An arginine one turn from a small nonpolar patch stands out on this helical face of a bacterial DUF2383 domain-containing protein, here the target of a 63-residue minibinder. All structures and outcomes are computed, and none is confirmed by experiment.

Target sequence: MTKENIDNIQDLLVRVIDSAEGYAECAEEAKNTRFEKLFEGKAQERREFAVEIRNYLREHDKDVENDSSLLAGAHRLYVDLKSKISNDDEGILEEIIRGESKLVEKYEDTIPGIDPQYSILQTLKKQHSKVSQDLSEAKTMEKAA

Starting binder: MTEELKKFYENLPEEYKKAFEALYKLFKKAFKNYGDLSDEEFDEFFEKFFKAYMEIEELAKNQ

This is the structural model for those sequences.
């Protein structure tokens, strides 16, 4: 596994953790509606995705707290956070679509560089497919609103 | 650090204090390079992120 691949996977982990927190916030905002459980389910699914990535990194003596690539991930997350603050008048679905679009983009940037011999490739492909499906669902919900 | 984040740190299980210090330093360094968030805004963001990080670590331990 190249250093660039590991760095990209660590950045992906940071973004998946942020996605889980984003859905948890959406669940809180949708409290006492029929959407609360939907968002809680997606938050939990993103936590499970993060565990899969974290376990792979741990097997290769990598973790979030000791890697210089976390600085790059933190930088990107800071830019996304600044953009989110600037758009305080957006609805929940618009925030989800923006955040999940960036997450899909990160999967698409990361997956092509991974040699097929590594099991993490199939894991990331499955995660990418589900996140892409969730993004499509969110866009459909926005159009119907 | 804000007083709220200091209290959060002081109440962390000991096993998470080193992770907190390392990640806070990394994220704060990224924040300094772009300088637009107040210390309060950054510390609120970081607390939320670190809680999510701990949830991931706990899930991994229980598997």
């Amino acid at each position: 596994m190249t250093k660039e691949n590991i760095d990209n996977i660590q950045d992906l982990l940071v973004r998946v953790i942020d996605s889980a927190e984003g859905y948890a916030e959406c669940a809180e905002e949708a409290k006492n509606t029929r959407f609360e459980k939907l968002f809680e389910g997606k938050a939990q699914e993103r936590r499970e995705f993060a565990v899969e990535i974290r376990n792979y990194l741990r097997e290769h003596d990598k973790d979030v707290e000791n890697d210089s690539s976390l600085l790059a991930g933190a930088h990107r997350l800071y830019v996304d956070l600044k953009s989110k603050i600037s758009n305080d008048d957006e609805g929940i679905l618009e925030e989800i679509i923006r955040g999940e679009s960036k997450l899909v983009e990160k999967y698409e940037d990361t997956i092509p560089g991974i040699d097929p011999q590594y099991s993490i490739l199939q894991t990331l492909k499955k995660q990418h497919s589900k996140v892409s499906q969730d993004l499509s669902e969110a866009k459909t919900m926005e159009k119907a609103a | 650090m804000t007083e709220e984040l200091k209290k959060f740190y002081e109440n962390l299980p000991e096993e998470y204090k080193k992770a907190f210090e390392a990640l806070y330093k990394l994220f704060k360094k990224a924040f300094k390079n772009y300088g637009d968030l107040s210390d309060e805004e950054f510390d609120e963001f970081f607390e939320k992120f670190f809680k999510a990080y701990m949830e991931i670590e706990e899930l991994a331990k229980n598997q």

That arginine is target R54, and the end of the binder's third helix lies against it and nearby R47, A50 and V51. The binder's second helix and the following loop meet the target between L70 and I85. Each trial makes a substitution in the parent sequence, meaning the best binder so far.

## Trial 1: F31->I

When introduced into this binder, F31->I has essentially no effect on predicted binding. Both side chains rest against target Y78 from the second helix, suggesting that this contact does not need an aromatic ring. Binder D36 stops packing against target K82. The starting design remains the parent sequence.

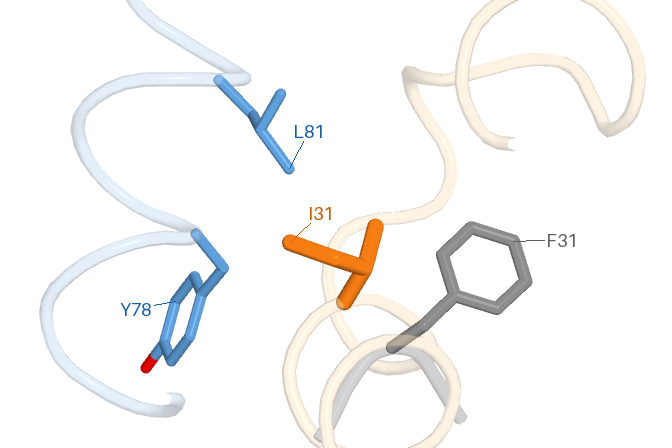
F31->I beside target Y78 and L81, with the old side chain gray, the new one orange and target residues blue. These views use one predicted model apiece and draw its polar contacts as dashes; the description keeps to bonds found in a majority of the models.

## Trial 2: A60->Y

The A60->Y variant is predicted to be a weaker binder than the parent sequence. Alanine near the end of the third helix touches target R54, whereas the tyrosine variant cannot be placed reliably on the target. The ring may be too bulky for so close an approach, and alanine stays.

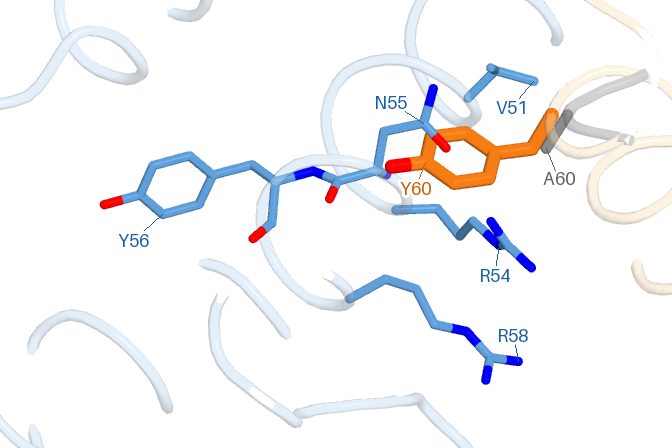
A60->Y laid onto the parent's pose, near target V51, R54, N55 and R58.

## Trial 3: I56->V

Predicted affinity after I56->V stands far above that of the parent sequence. This third-helix position keeps target R47, A50 and V51 but lets go of I17. Binder L59 gains target E48 and binder A60 gains target V51, while binder D36 loses its packing with target K82. Removing a methyl group plausibly lets the helix end settle closer. V56 is carried forward.

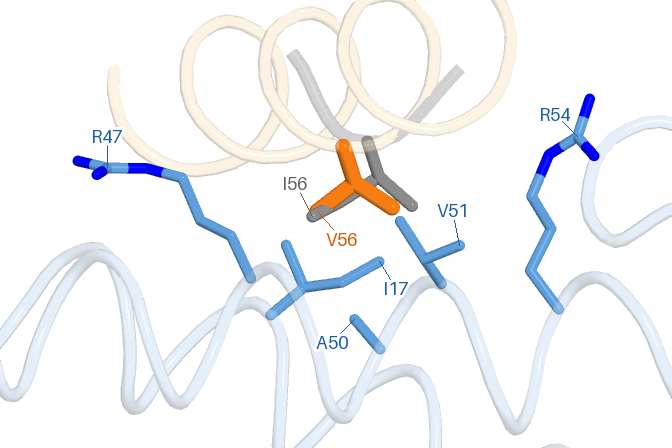
I56->V among target I17, R47, A50, V51 and R54.

## Trial 4: Y53->I

Y53->I on this target is a large predicted impairment. The tyrosine, in the third helix, only grazes target I17, yet with isoleucine no dependable binding arrangement emerges. So faint a contact does not explain the loss. Y53 is retained.

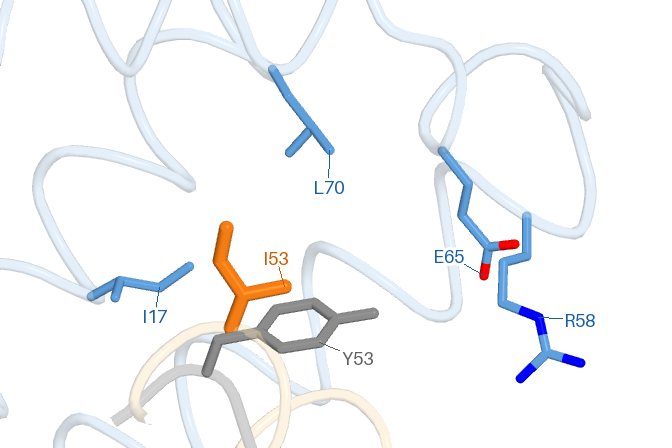
Y53->I with target I17, R58, E65 and L70.

## Trial 5: K48->R

Computed against the parent sequence, K48->R is negative for binding. The third-helix lysine lies along target E21 and forms a salt bridge with target E25. Arginine keeps the bridge but loses the packing, which suggests that positive charge alone is not enough. Lysine stays.

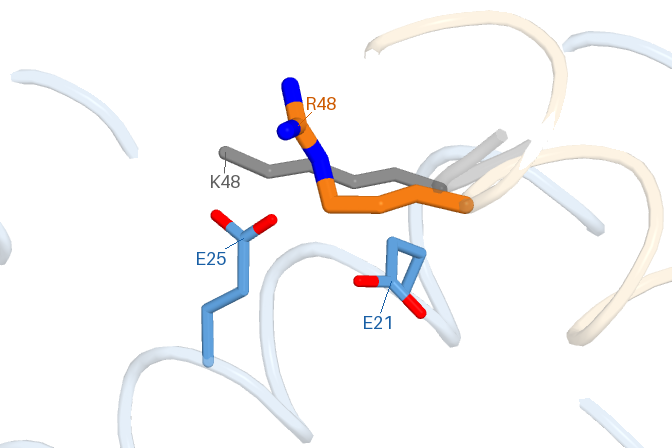
K48->R opposite target E21 and E25.

## Trial 6: F45->Y

The thing to know about F45->Y is that it weakens the modelled interaction. Phenylalanine, in the third helix, sits against target L77 and L81. Tyrosine keeps L81, trades L77 for I85 and hydrogen-bonds to target D18. Binder A30 and Y34 also lose their packing with target A74 and Y78, respectively, so the new bond may come at the second helix's expense. The substitution is dropped.

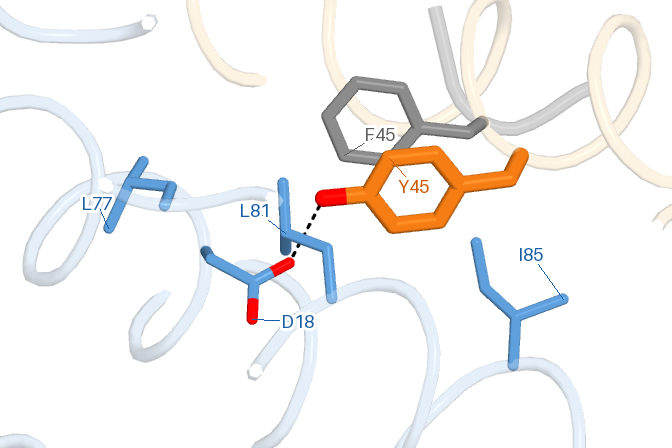
F45->Y with target D18, L77, L81 and I85.

## Trial 7: A60->E

Placed in this binder, A60->E is predicted to impair binding severely. Alanine now nestles against target V51 and R54, and the glutamate variant has no trustworthy docked position. Although an acid could in principle pair with R54, there is probably too little room. The parent sequence is unchanged.

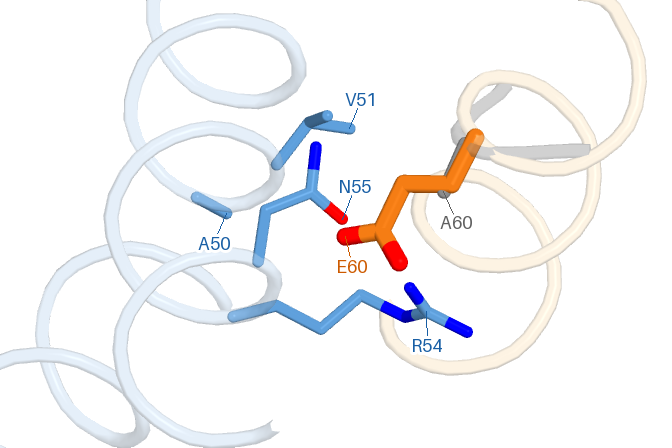
A60->E laid onto the parent's pose, near target A50, V51, R54 and N55.

## Trial 8: L23->Q

The L23->Q variant is expected to be a stronger binder than the parent sequence. This second-helix position switches from target L70 to L71. Elsewhere, binder A30 loses target A74, and binder E57 comes near the similarly charged target D67. Glutamine can pack through its methylenes while leaving its amide in water, but these contacts do not clearly explain the gain. Q23 joins V56 in the parent sequence.

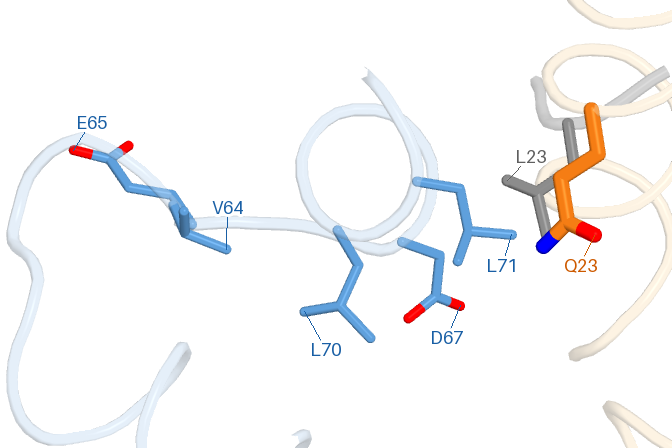
L23->Q near target D67, L70 and L71.

## Trial 9: K48->R

With Q23 in place, computed affinity after K48->R stands below that of the parent sequence. Lysine's packing with target E21 and salt bridge to E25 give way to glancing contacts. The binder shifts: its A30 takes over target L71 from Q23, and its F31 and L37 lose target L81 and I85, respectively. Arginine again seems to fit this acidic patch less well, and lysine is kept.

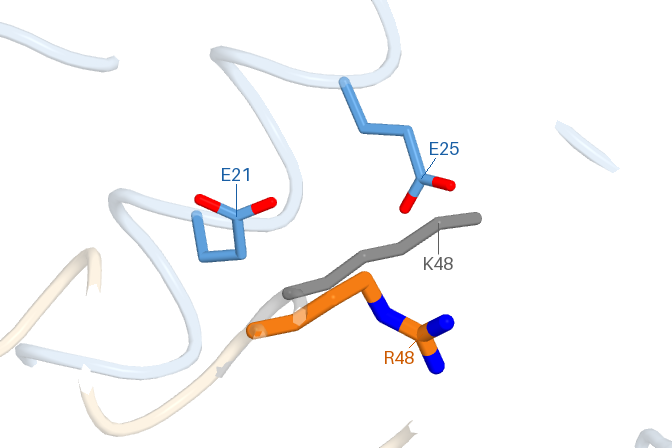
K48->R beside target E21 and E25.

## Trial 10: F27->L

For F27->L, the prediction is a large impairment. The second-helix phenylalanine leans on target A74, while leucine merely brushes target H75. Leucine is also hydrophobic, so the missing feature is probably the ring's reach or flat face. F27 stays.

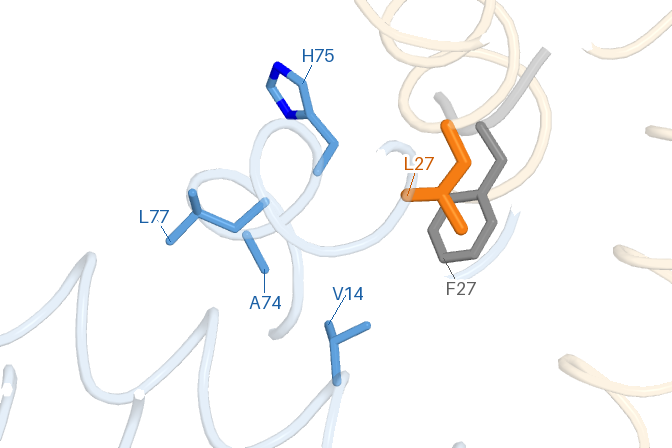
F27->L with target V14, A74, H75 and L77.

## Trial 11: A60->N

Compared with the parent sequence, the computed outcome of A60->N is strongly negative for binding. Alanine's fit against target V51 and R54 gives way to an uncertain placement of the binder. With aromatic, acidic and neutral polar replacements all faring worse, the likely requirement is a very small side chain. Alanine remains.

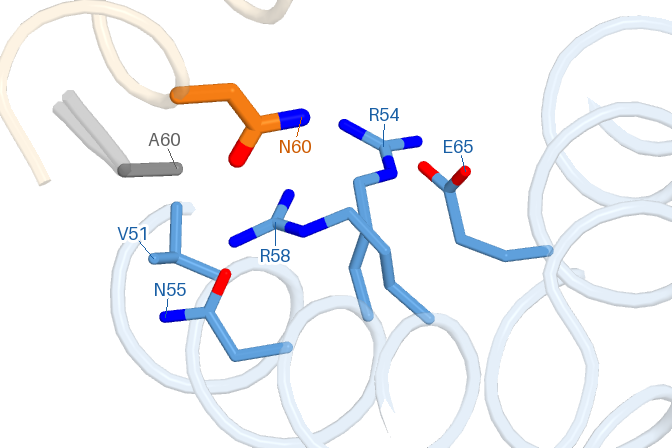
A60->N near target V51, R54, N55 and R58.

## Trial 12: F27->I

The point about F27->I is that it greatly weakens the predicted interaction. The ring's contact with target A74 disappears, isoleucine finds no lasting partner, and the binder shifts. Binder E57 moves away from target D67, but any relief of repulsion appears insufficient. As with leucine, an aliphatic side chain seems unable to replace the ring, so F27 is kept.

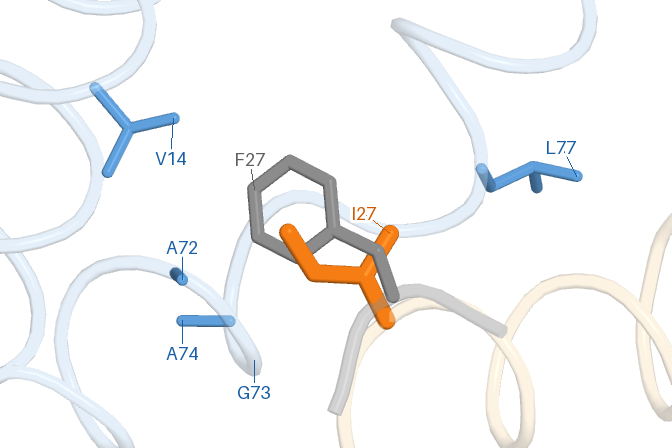
F27->I with target V14, A72, G73, A74 and L77.

## Trial 13: V56->K

When introduced into this binder, V56->K sharply impairs modelled binding. Valine sits among target R47, A50 and V51, and the lysine variant yields no credible complex. A long, positive side chain probably both crowds this nonpolar spot and repels R47. Valine is retained.

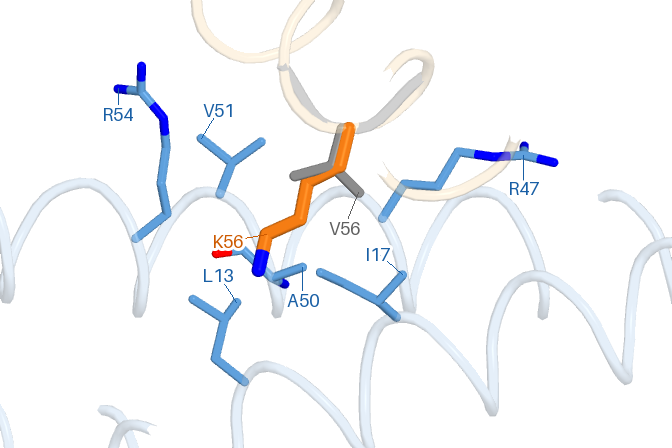
V56->K laid onto the parent's pose, among target I17, R47, A50, V51 and R54.

## Trial 14: F49->N

The F49->N variant is predicted to be a much weaker binder than the parent sequence. From the third helix, phenylalanine covers target V14, I17 and L71, whereas with asparagine the binder's position on the target is left in doubt. A short polar amide is probably unable to bury this broad hydrophobic surface. F49 stays.

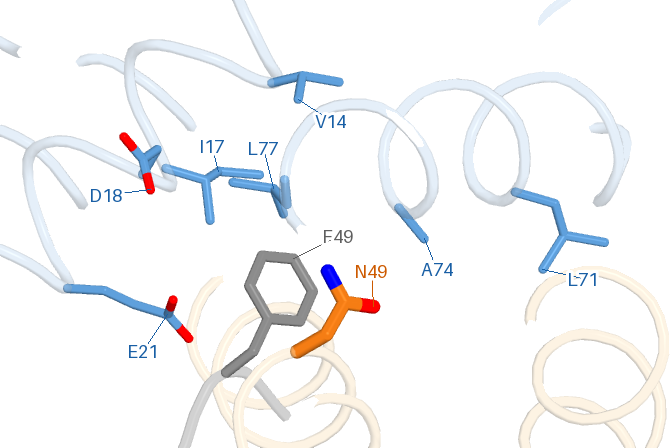
F49->N with target V14, I17, L71 and L77.

## Trial 15: E57->Y

Expected affinity after E57->Y stands far below that of the parent sequence. The third-helix glutamate lies against target R54 and forms a salt bridge with it, despite the nearby target D67. Tyrosine touches D67 instead. Pairing with the arginine apparently matters more than escaping the like charge, and E57 is kept.

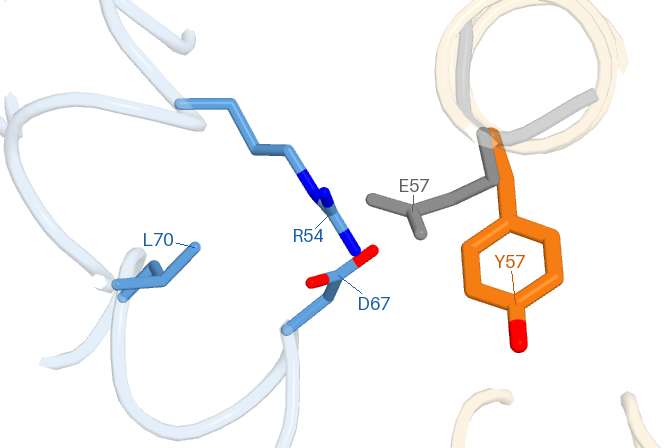
E57->Y near target R54, D67 and L70.

## Trial 16: F45->S

F45->S on this target is a predicted improvement. Phenylalanine now rests against target L81 and I85, while serine keeps L81 and hydrogen-bonds to the backbone of target K82. Binder F27, F42 and Y53 gain packing with target L77, L81 and I17, respectively, as binder F31, L37 and E55 lose theirs with target Y78, I85 and R47. Tyrosine also adds a hydrogen bond here yet fares worse, so the benefit may come from a small side chain letting its neighbours settle onto the target. S45 is carried forward.

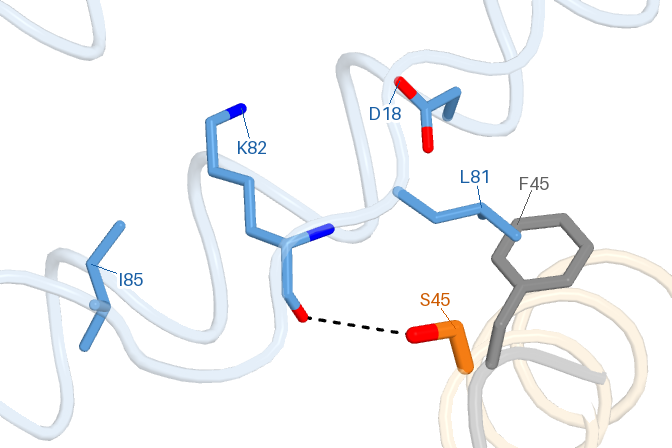
F45->S with target D18, L81, K82 and I85.

## The resulting binder

The best design overall is L23->Q/F45->S/I56->V. It is predicted to bind far better than the starting design, and its interface is modelled with confidence.

Final binder: MTEELKKFYENLPEEYKKAFEAQYKLFKKAFKNYGDLSDEEFDESFEKFFKAYMEVEELAKNQ

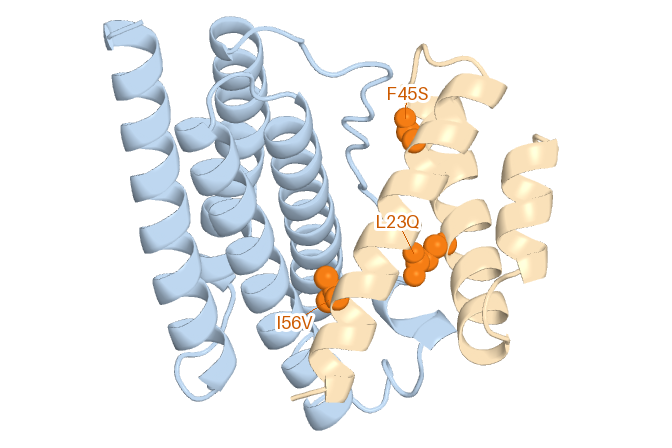
The whole final complex, with the target pale blue, the binder pale orange and the side chains of L23->Q/F45->S/I56->V as orange spheres.

## What this target wants

The predictions favor aromatic rings over the hydrophobic surface formed by target V14, I17, L71 and L77. Binder F27, F49 and Y53 supply them, and every non-aromatic replacement tried there is very costly. They also favor compact nonpolar side chains where the third helix meets target A50 and V51: valine rather than isoleucine or lysine at binder position 56, and alanine rather than anything larger tried at 60.

Around this core, the preferred charge pairs are binder E57 with target R54 and R58, and binder K48 with target E25. Glutamine at 23, against target L71, and serine at 45, against target L81 and the K82 backbone, both do better than the hydrophobic residues they replace. The predictions argue against arginine at 48 and tyrosine at 45 or 57, so keeping a charge or adding a hydrogen bond is no guarantee of a better fit.